# Mutating an antibody Fv against Aeromicrobium immunity protein 51

The target is immunity protein 51 of a polymorphic toxin system from Aeromicrobium: MTDAAPFRLWTGDDAPSLVLDCGGTPVDDLVLSRQTEPNGYFWEGVLTLLDPLLADSLELDSEADMFCAYGEISSLDRARVLLEPYVLEPERMASLLDRADAEGIDLDDLADPMPVGRPTLFSRLFRRHG

The starting Fv is: VH: QVQLVQSGAEVKKPGSSVKVSCKASGYPSIFHATHWVRQAPGQGLEWMGWIRMDNGDTQYNEKFKGRVTITADKSTSTAYMELSSLRSEDTAVYYCARTHSRERYWGQGTTVTVSS VL: DIQMTQSPSSLSASVGDRVTITCKASQNIWKNVAWYQQKPGKAPKSLISSASYLNSGVPSRFSGSGSGTDFTLTISSLQPEDFATYFCQQYFSKVWTFGQGTKVEIK

Here is the predicted structure of the unmutated complex.
């Protein structure tokens, strides 16, 4: 279903896109009350937490007031279906935020790439377990 | 390859208007805002406003309200910034900028000189 | 508007020095900070996004850190080509604001 109120599925030219405009969702106040910003990067994090393989199959290109993803239309529709309940239903989002808190996950940077060319703290800690 | 290409330098008299263009190429999306930012000689960067090409929505820095108009032509992927009632303190380099792949991409800048 | 207060306004350093520039936001902006390098007559060049993400093509001697209100740009070993002015920027809102800049001069 491509006409769900929060998401738009765009099929222009060469780049099918899934778009959510941030800042007007039923869950915004809840997310803010949990010390988290409900911006495009937050929604990239939500997708990544819910289905990391699907998130990895898409090109995420959000900004502060917009979630945006490119990819195959079927994958974009799967992402829309997966995310839509969390945009619309505060109780579903509350449960996800409780899970993220329990696991120590910061949703607004879960999808952030690692710095290029640097060893991570994790990789440095495990290099010398001999 | 993502590019923002701006129109050339302008010399204007006080009280006139200037319109700067910013053409985007290599961008797959019309949903990202195009921002306008200026920099007076020896000064910092000052945000002027933004437009989204998909719906024409704009927001302006209140400092410029009534003098700045931002428009877009979706068919040419071009945004425009018009500043009216020019003053000498409007002498600056004017930039457009957009987010793509978590980075901000900037046009090359358009020098506007306002002199009597 | 969200204020970005940058320090120092200028510094002089030698090739090989570690350089640190700080930026403070007037409110919580989470990680919504970018850092730029600007050379005379050129547009700003994007270095860092999301407080700590090193942008494509940027040398690994540049790094960023921080969240909330306090942010830092670090150049681990200053090179002659790093002579420039550096700006922080918040994009927590679409009303962008910038630090006043830090001019880095090579001794």

The site includes a strand surface (Arg8, Trp10, Ser17, Val19, Asp21, Met66, Cys68, Tyr70) and an acidic loop (Glu59 to Asp65). It extends over helical Leu32, Tyr41 and Glu44 and the loops around Glu37 and Asp112.

Numbering is sequential along each chain. Binder residues carry VH or VL, and all others belong to the target. Nothing here is measured: structures and outcomes alike are computed predictions.

## Trial 1

Predicted affinity with tyrosine in place of VH Phe31, valine in place of VH His32 and lysine in place of VH Arg52 is sharply reduced.

In the starting design, VH Phe31 lies against Arg8, Trp10, Val19 and Met66, VH His32 hydrogen-bonds to the Asp61 backbone, and VH Arg52 pairs with Asp21. The variant cannot be placed reliably, so the cause stays open. The starting design is kept.

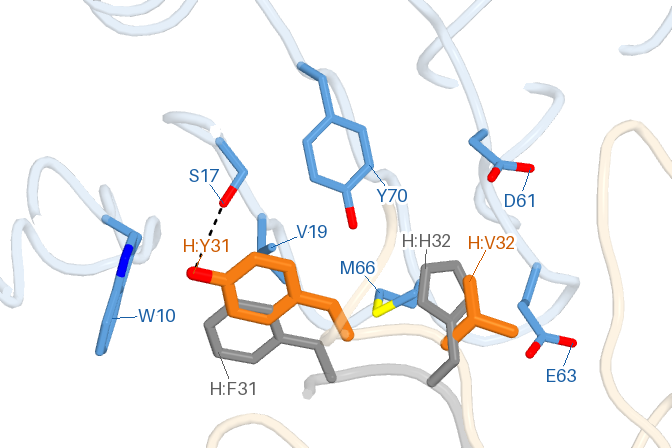
Tyrosine and valine in place of VH Phe31 and VH His32, with old side chains gray, new ones orange, and target residues including Trp10 and Asp61 blue. Each close-up shows one of several predicted models, with close polar atoms joined by dashes; only those that persist from model to model count as bonds in the text.

## Trial 2

The binder takes histidine in place of VH Phe31 and tyrosine in place of VH Ala33. The predicted outcome for binding is an improvement.

VH His31 keeps the packing on Trp10, Val19 and Met66, trades Arg8 for Tyr70, and hydrogen-bonds to Ser17. VH Tyr33 retains the backbone bond to Glu63 and adds contact with Met66. A polar ring plausibly suits this partly polar patch, though the pose shifts and either mutation could be responsible. Both carry forward.

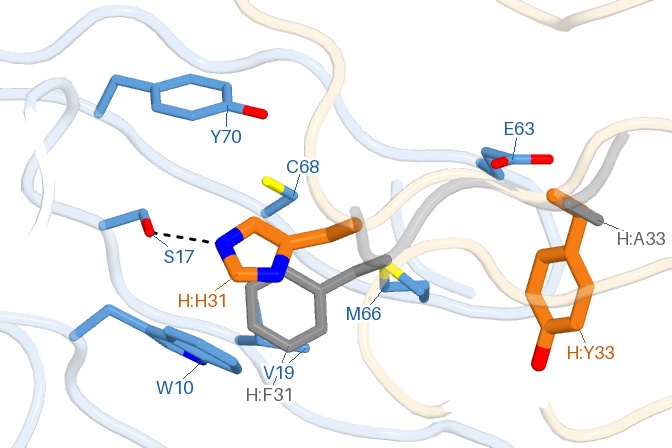
Histidine and tyrosine in place of VH Phe31 and VH Ala33, with target Ser17, Glu63 and Met66.

## Trial 3

Against the running best, the variant with valine in place of VH His31 and tyrosine in place of VL Asn32 ranks far lower for predicted binding.

Valine still meets Trp10, Val19 and Met66 but loses Ser17 and Tyr70. VL Tyr32 exchanges a hydrogen bond to Glu37 for Tyr41 packing and a bond to the Asp108 backbone. The new contacts apparently fail to compensate. Neither mutation is kept.

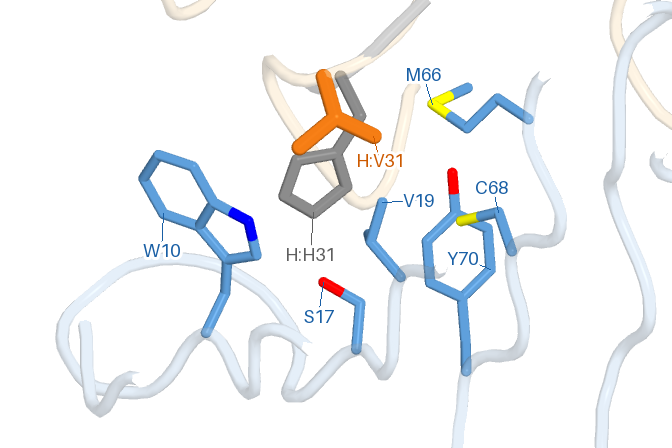
Valine in place of VH His31, with target Trp10, Ser17 and Tyr70.

## Trial 4

With glutamate in place of VH Tyr27, isoleucine in place of VH Tyr33 and leucine in place of VL Phe92, interaction is predicted to be strongly disfavoured.

VH Glu27 brings negative charge near Asp61, which the tyrosine only grazes, so repulsion is likely. VH Ile33 loses the Glu63 bond and Met66 packing, while VL Leu92 preserves contact with Glu37. VH His32 also releases the Asp61 backbone. The running best stands.

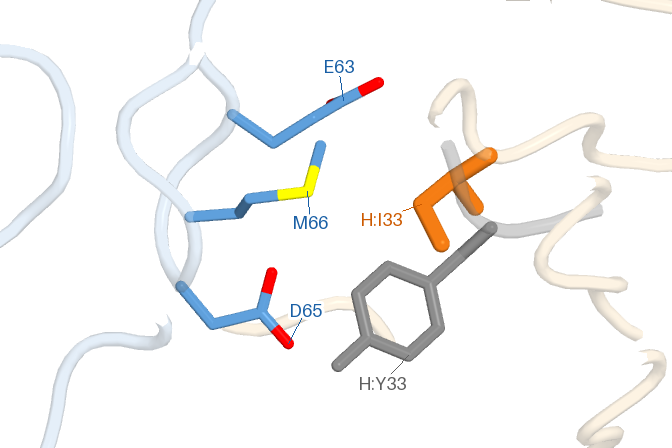
Isoleucine in place of VH Tyr33, with target Glu63, Asp65 and Met66.

## Trial 5

Modelled affinity with histidine in place of VH Tyr27, alanine in place of VH Pro28 and isoleucine in place of VL Asn32 is greatly reduced.

VH position 27 stays marginal, but VH Ala28 loses proline's packing and backbone bond with Tyr70. VL Ile32 rests on Tyr41, its nonpolar side chain unable to hydrogen-bond to Glu37. The pose moves, perhaps because of these losses. The variant is dropped.

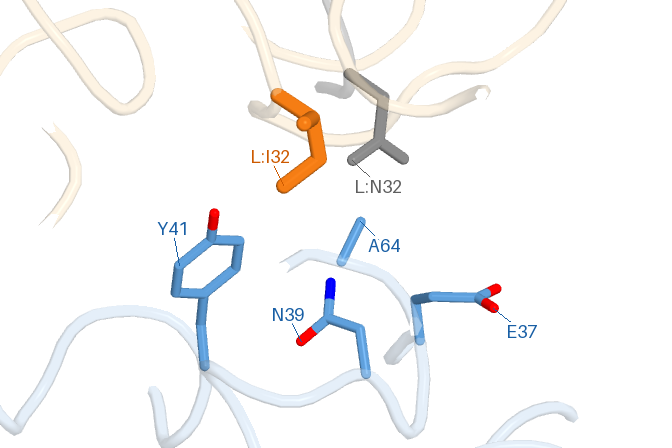
Isoleucine in place of VL Asn32, with target Glu37 and Tyr41.

## Trial 6

The mutations are tyrosine in place of VH Asp54 and tyrosine in place of VH Arg104. Predicted binding improves.

In the running best, VH Asp54 lies against Trp10; the tyrosine instead packs along Arg8 and hydrogen-bonds to it. Neither residue at VH position 104 holds a steady contact. The Arg8 interaction is thus the likelier explanation, although an indirect effect is possible, and VH Tyr27 also gains contacts with Asp61 and Tyr70. Both mutations carry forward.

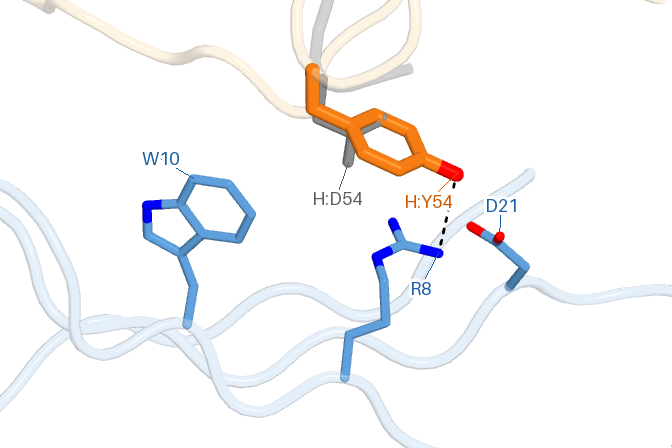
Tyrosine in place of VH Asp54, with target Arg8, Trp10 and Asp21.

## Trial 7

Benchmarked against the running best, arginine in place of VH Ser29 with arginine in place of VL Lys94 ranks about equally for predicted binding.

VH Arg29 packs against Tyr70 instead of hydrogen-bonding to it and forms salt bridges with Glu59 and Asp61. VL Arg94 adds a bridge to Asp65. Meanwhile VH Tyr27 loses Asp61 and Tyr70, which may cancel the gains. Neither arginine is kept.

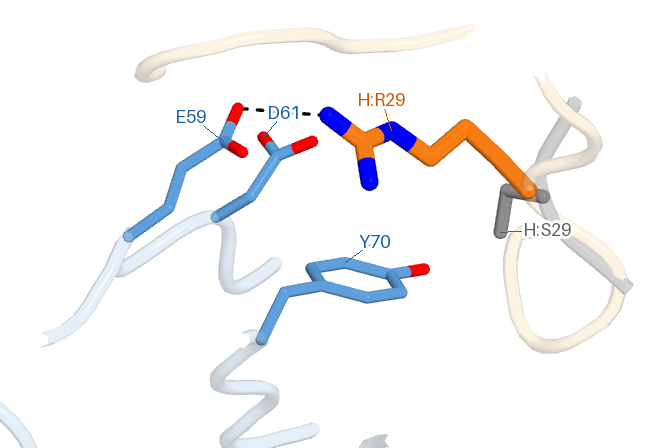
Arginine in place of VH Ser29, with target Glu59, Asp61 and Tyr70.

## Trial 8

With glutamine in place of VH Tyr33 and asparagine in place of VH Arg102, interaction is expected to be heavily disfavoured.

VH Gln33 keeps the backbone bond to Glu63 but leaves Asp65. VH Asn102 gives up Tyr41 for Leu60, Asp61 and Pro113 in a shifted pose. Removing a long cation from acidic surroundings may cost more than new salt bridges elsewhere return. The running best is unchanged.

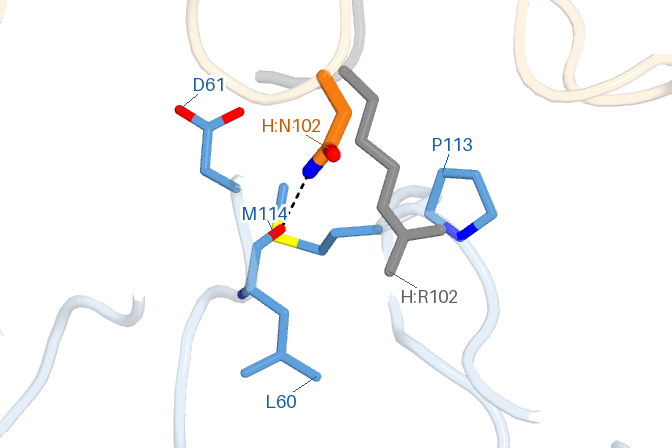
Asparagine in place of VH Arg102, with target Leu60, Asp61 and Pro113 and the old binder overlaid on the new pose.

## Trial 9

Computed affinity with leucine in place of VH Pro28, leucine in place of VH Tyr33 and glutamate in place of VH Arg102 falls steeply.

Beforehand, VH Pro28 touches Phe122, VH Tyr33 meets Glu63 and Asp65, and VH Arg102 lies on Tyr41. No dependable pose emerges for the variant, so repulsion between the glutamate and this acidic site is only a hypothesis. All three are discarded.

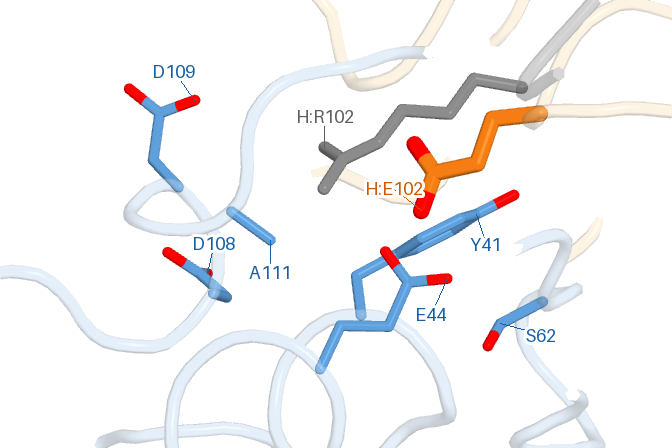
Glutamate in place of VH Arg102, overlaid on the earlier pose, with target Tyr41, Glu44 and Asp108.

## Trial 10

The binder takes serine in place of VH Thr99, arginine in place of VL Tyr53 and tyrosine in place of VL Phe92. The outcome is better predicted binding.

VL Arg53 replaces packing on Pro113 with a salt bridge to Asp112. VH Ser99 stays against Glu63 without threonine's hydrogen bond, and VL Tyr92 maintains the Glu37 contact. The charge pairing is a plausible contributor, but it is not tested alone. All three carry forward.

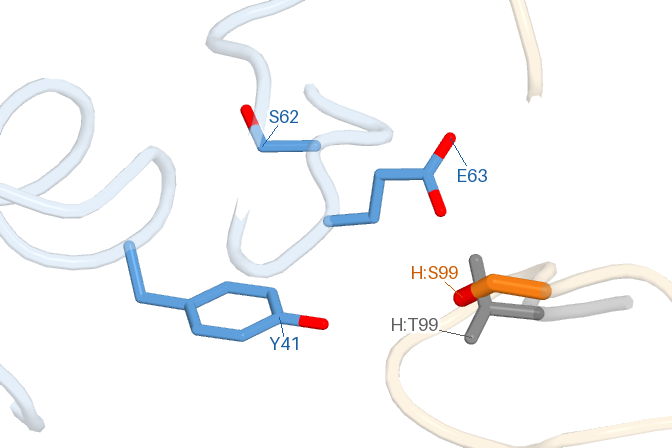
Serine in place of VH Thr99, with target Tyr41, Ser62 and Glu63.

## Trial 11

Compared with the running best, leucine in place of VH Arg52 with histidine in place of VH Arg102 ranks much lower for modelled binding.

VH Leu52 removes a like-charge approach to Arg8 but also the Asp21 salt bridge. VH His102 still touches Tyr41 and Asp112, yet arginine's bridge to Glu44 becomes a hydrogen bond and its bond to the Asp108 backbone disappears. Charge and reach probably matter at one or both positions. Both arginines stay.

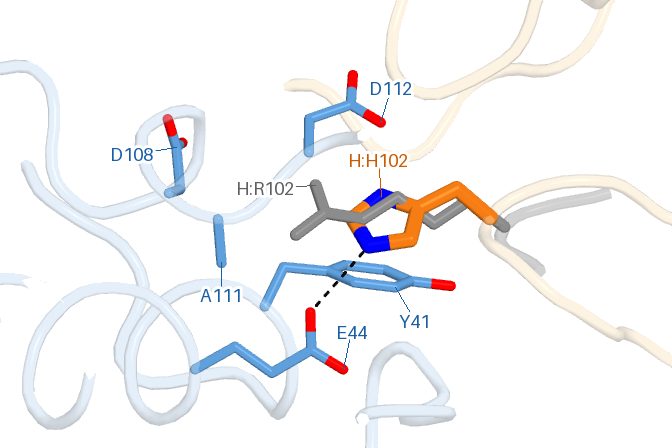
Histidine in place of VH Arg102, with target Tyr41, Glu44 and Asp112.

## Trial 12

With arginine in place of VH Ser29, phenylalanine in place of VH His32 and glutamate in place of VL Arg53, interaction is predicted to be disfavoured.

VH Arg29 again pairs with Glu59. VH Phe32, however, loses the Asp61 backbone bond and only brushes Glu63 and Met66, while VL Glu53 faces Asp112 with a like charge. These two changes seem to outweigh the new pairing. The running best holds.

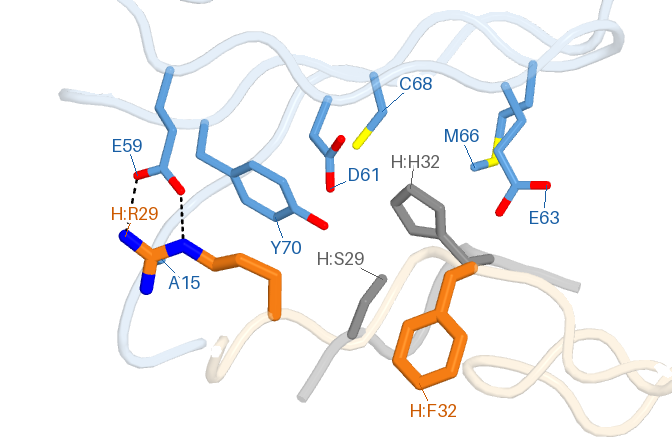
Phenylalanine and arginine in place of VH His32 and VH Ser29, with target Glu59, Asp61 and Tyr70.

## Trial 13

Predicted affinity with arginine in place of VH Tyr54 and threonine in place of VL Leu54 is essentially unchanged.

VH Arg54 keeps contact with Trp10 and swaps the Arg8 interactions for a salt bridge to Asp21, possibly an even trade. VL Thr54 just reaches Met114, where leucine has no lasting contact. Neither is adopted.

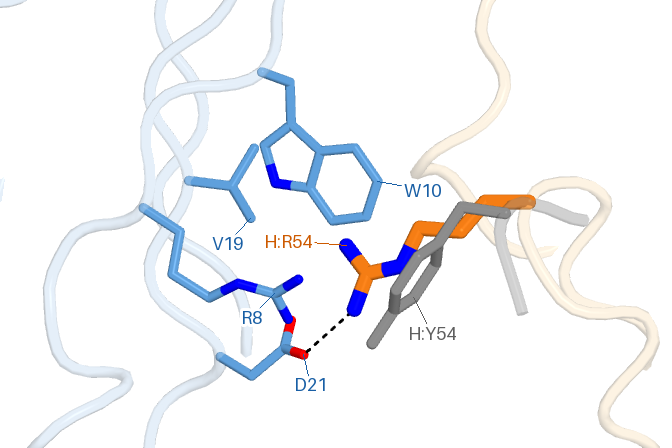
Arginine in place of VH Tyr54, with target Arg8, Trp10 and Asp21.

## Trial 14

The mutations are valine in place of VH His31 and glutamine in place of VL Trp30. Computed binding declines.

Valine again forfeits Ser17 and Tyr70. VL Trp30 spreads across Leu32, Gln35, Thr36 and Glu37, whereas glutamine reaches only Glu37. Reduced coverage at either position could explain the decline. Both rings are retained.

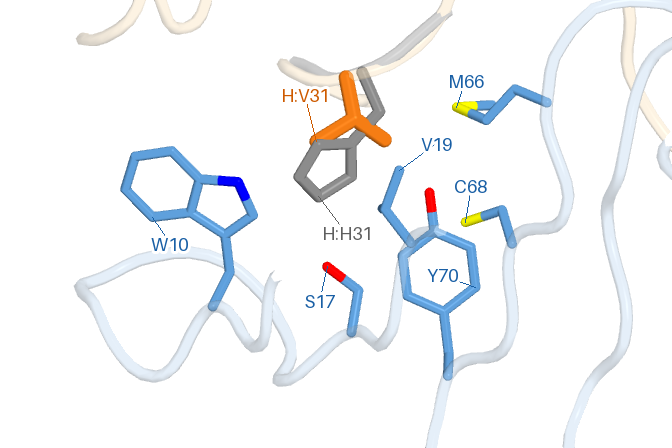
Valine in place of VH His31, with target Ser17, Val19 and Tyr70.

## Trial 15

Against the running best, proline in place of VH Tyr104 with glutamine in place of VL Asn32 ranks far lower for predicted binding.

The longer VL Gln32 touches Leu32 and Glu37 but loses the Glu37 hydrogen bond. VH Pro104 gives up only a glancing contact with Glu63, though proline may distort CDR-H3. The pose changes, and VH His32 loses Asp61 and Cys68. Neither mutation is kept.

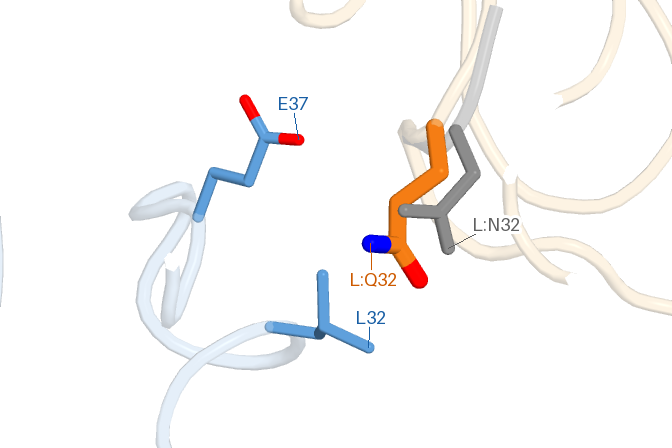
Glutamine in place of VL Asn32, with target Leu32 and Glu37 and the old binder overlaid on the new pose.

## The resulting design and the target's preferences

The overall best combines the mutations of trials 2, 6 and 10: VH: QVQLVQSGAEVKKPGSSVKVSCKASGYPSIHHYTHWVRQAPGQGLEWMGWIRMYNGDTQYNEKFKGRVTITADKSTSTAYMELSSLRSEDTAVYYCARSHSREYYWGQGTTVTVSS VL: DIQMTQSPSSLSASVGDRVTITCKASQNIWKNVAWYQQKPGKAPKSLISSASRLNSGVPSRFSGSGSGTDFTLTISSLQPEDFATYFCQQYYSKVWTFGQGTKVEIK

Its predicted binding is far better than that of the starting design, and its interface is modelled with confidence.

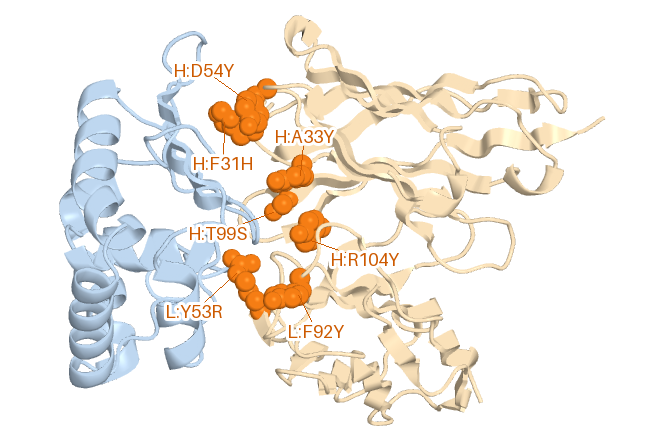
The final complex, with the target pale blue, the binder pale orange and side chains that differ from the start as orange spheres.

Every trial changes several residues, so individual preferences remain inferences. On the strands, the predictions favour rings that both pack and hydrogen-bond: VH His31 by Ser17 and Trp10, and VH Tyr54 by Arg8, although arginine appears comparable there. At the acidic loop they favour VH His32 bonded to the Asp61 backbone and VH Tyr33 beside Glu63 and Asp65. Around Glu37 they prefer the broad ring of VL Trp30 and the short amide of VL Asn32.

They also favour arginines placed at particular carboxylates: VH Arg52 at Asp21, VH Arg102 at Glu44 and VL Arg53 at Asp112. Extra salt bridges from VH position 29 and VL position 94 bring no evident predicted gain.

The predictions argue against acidic side chains at VH positions 27 and 102 or VL position 53, against nonpolar replacements for the hydrogen-bonding histidines and asparagine, and possibly against proline at VH position 104.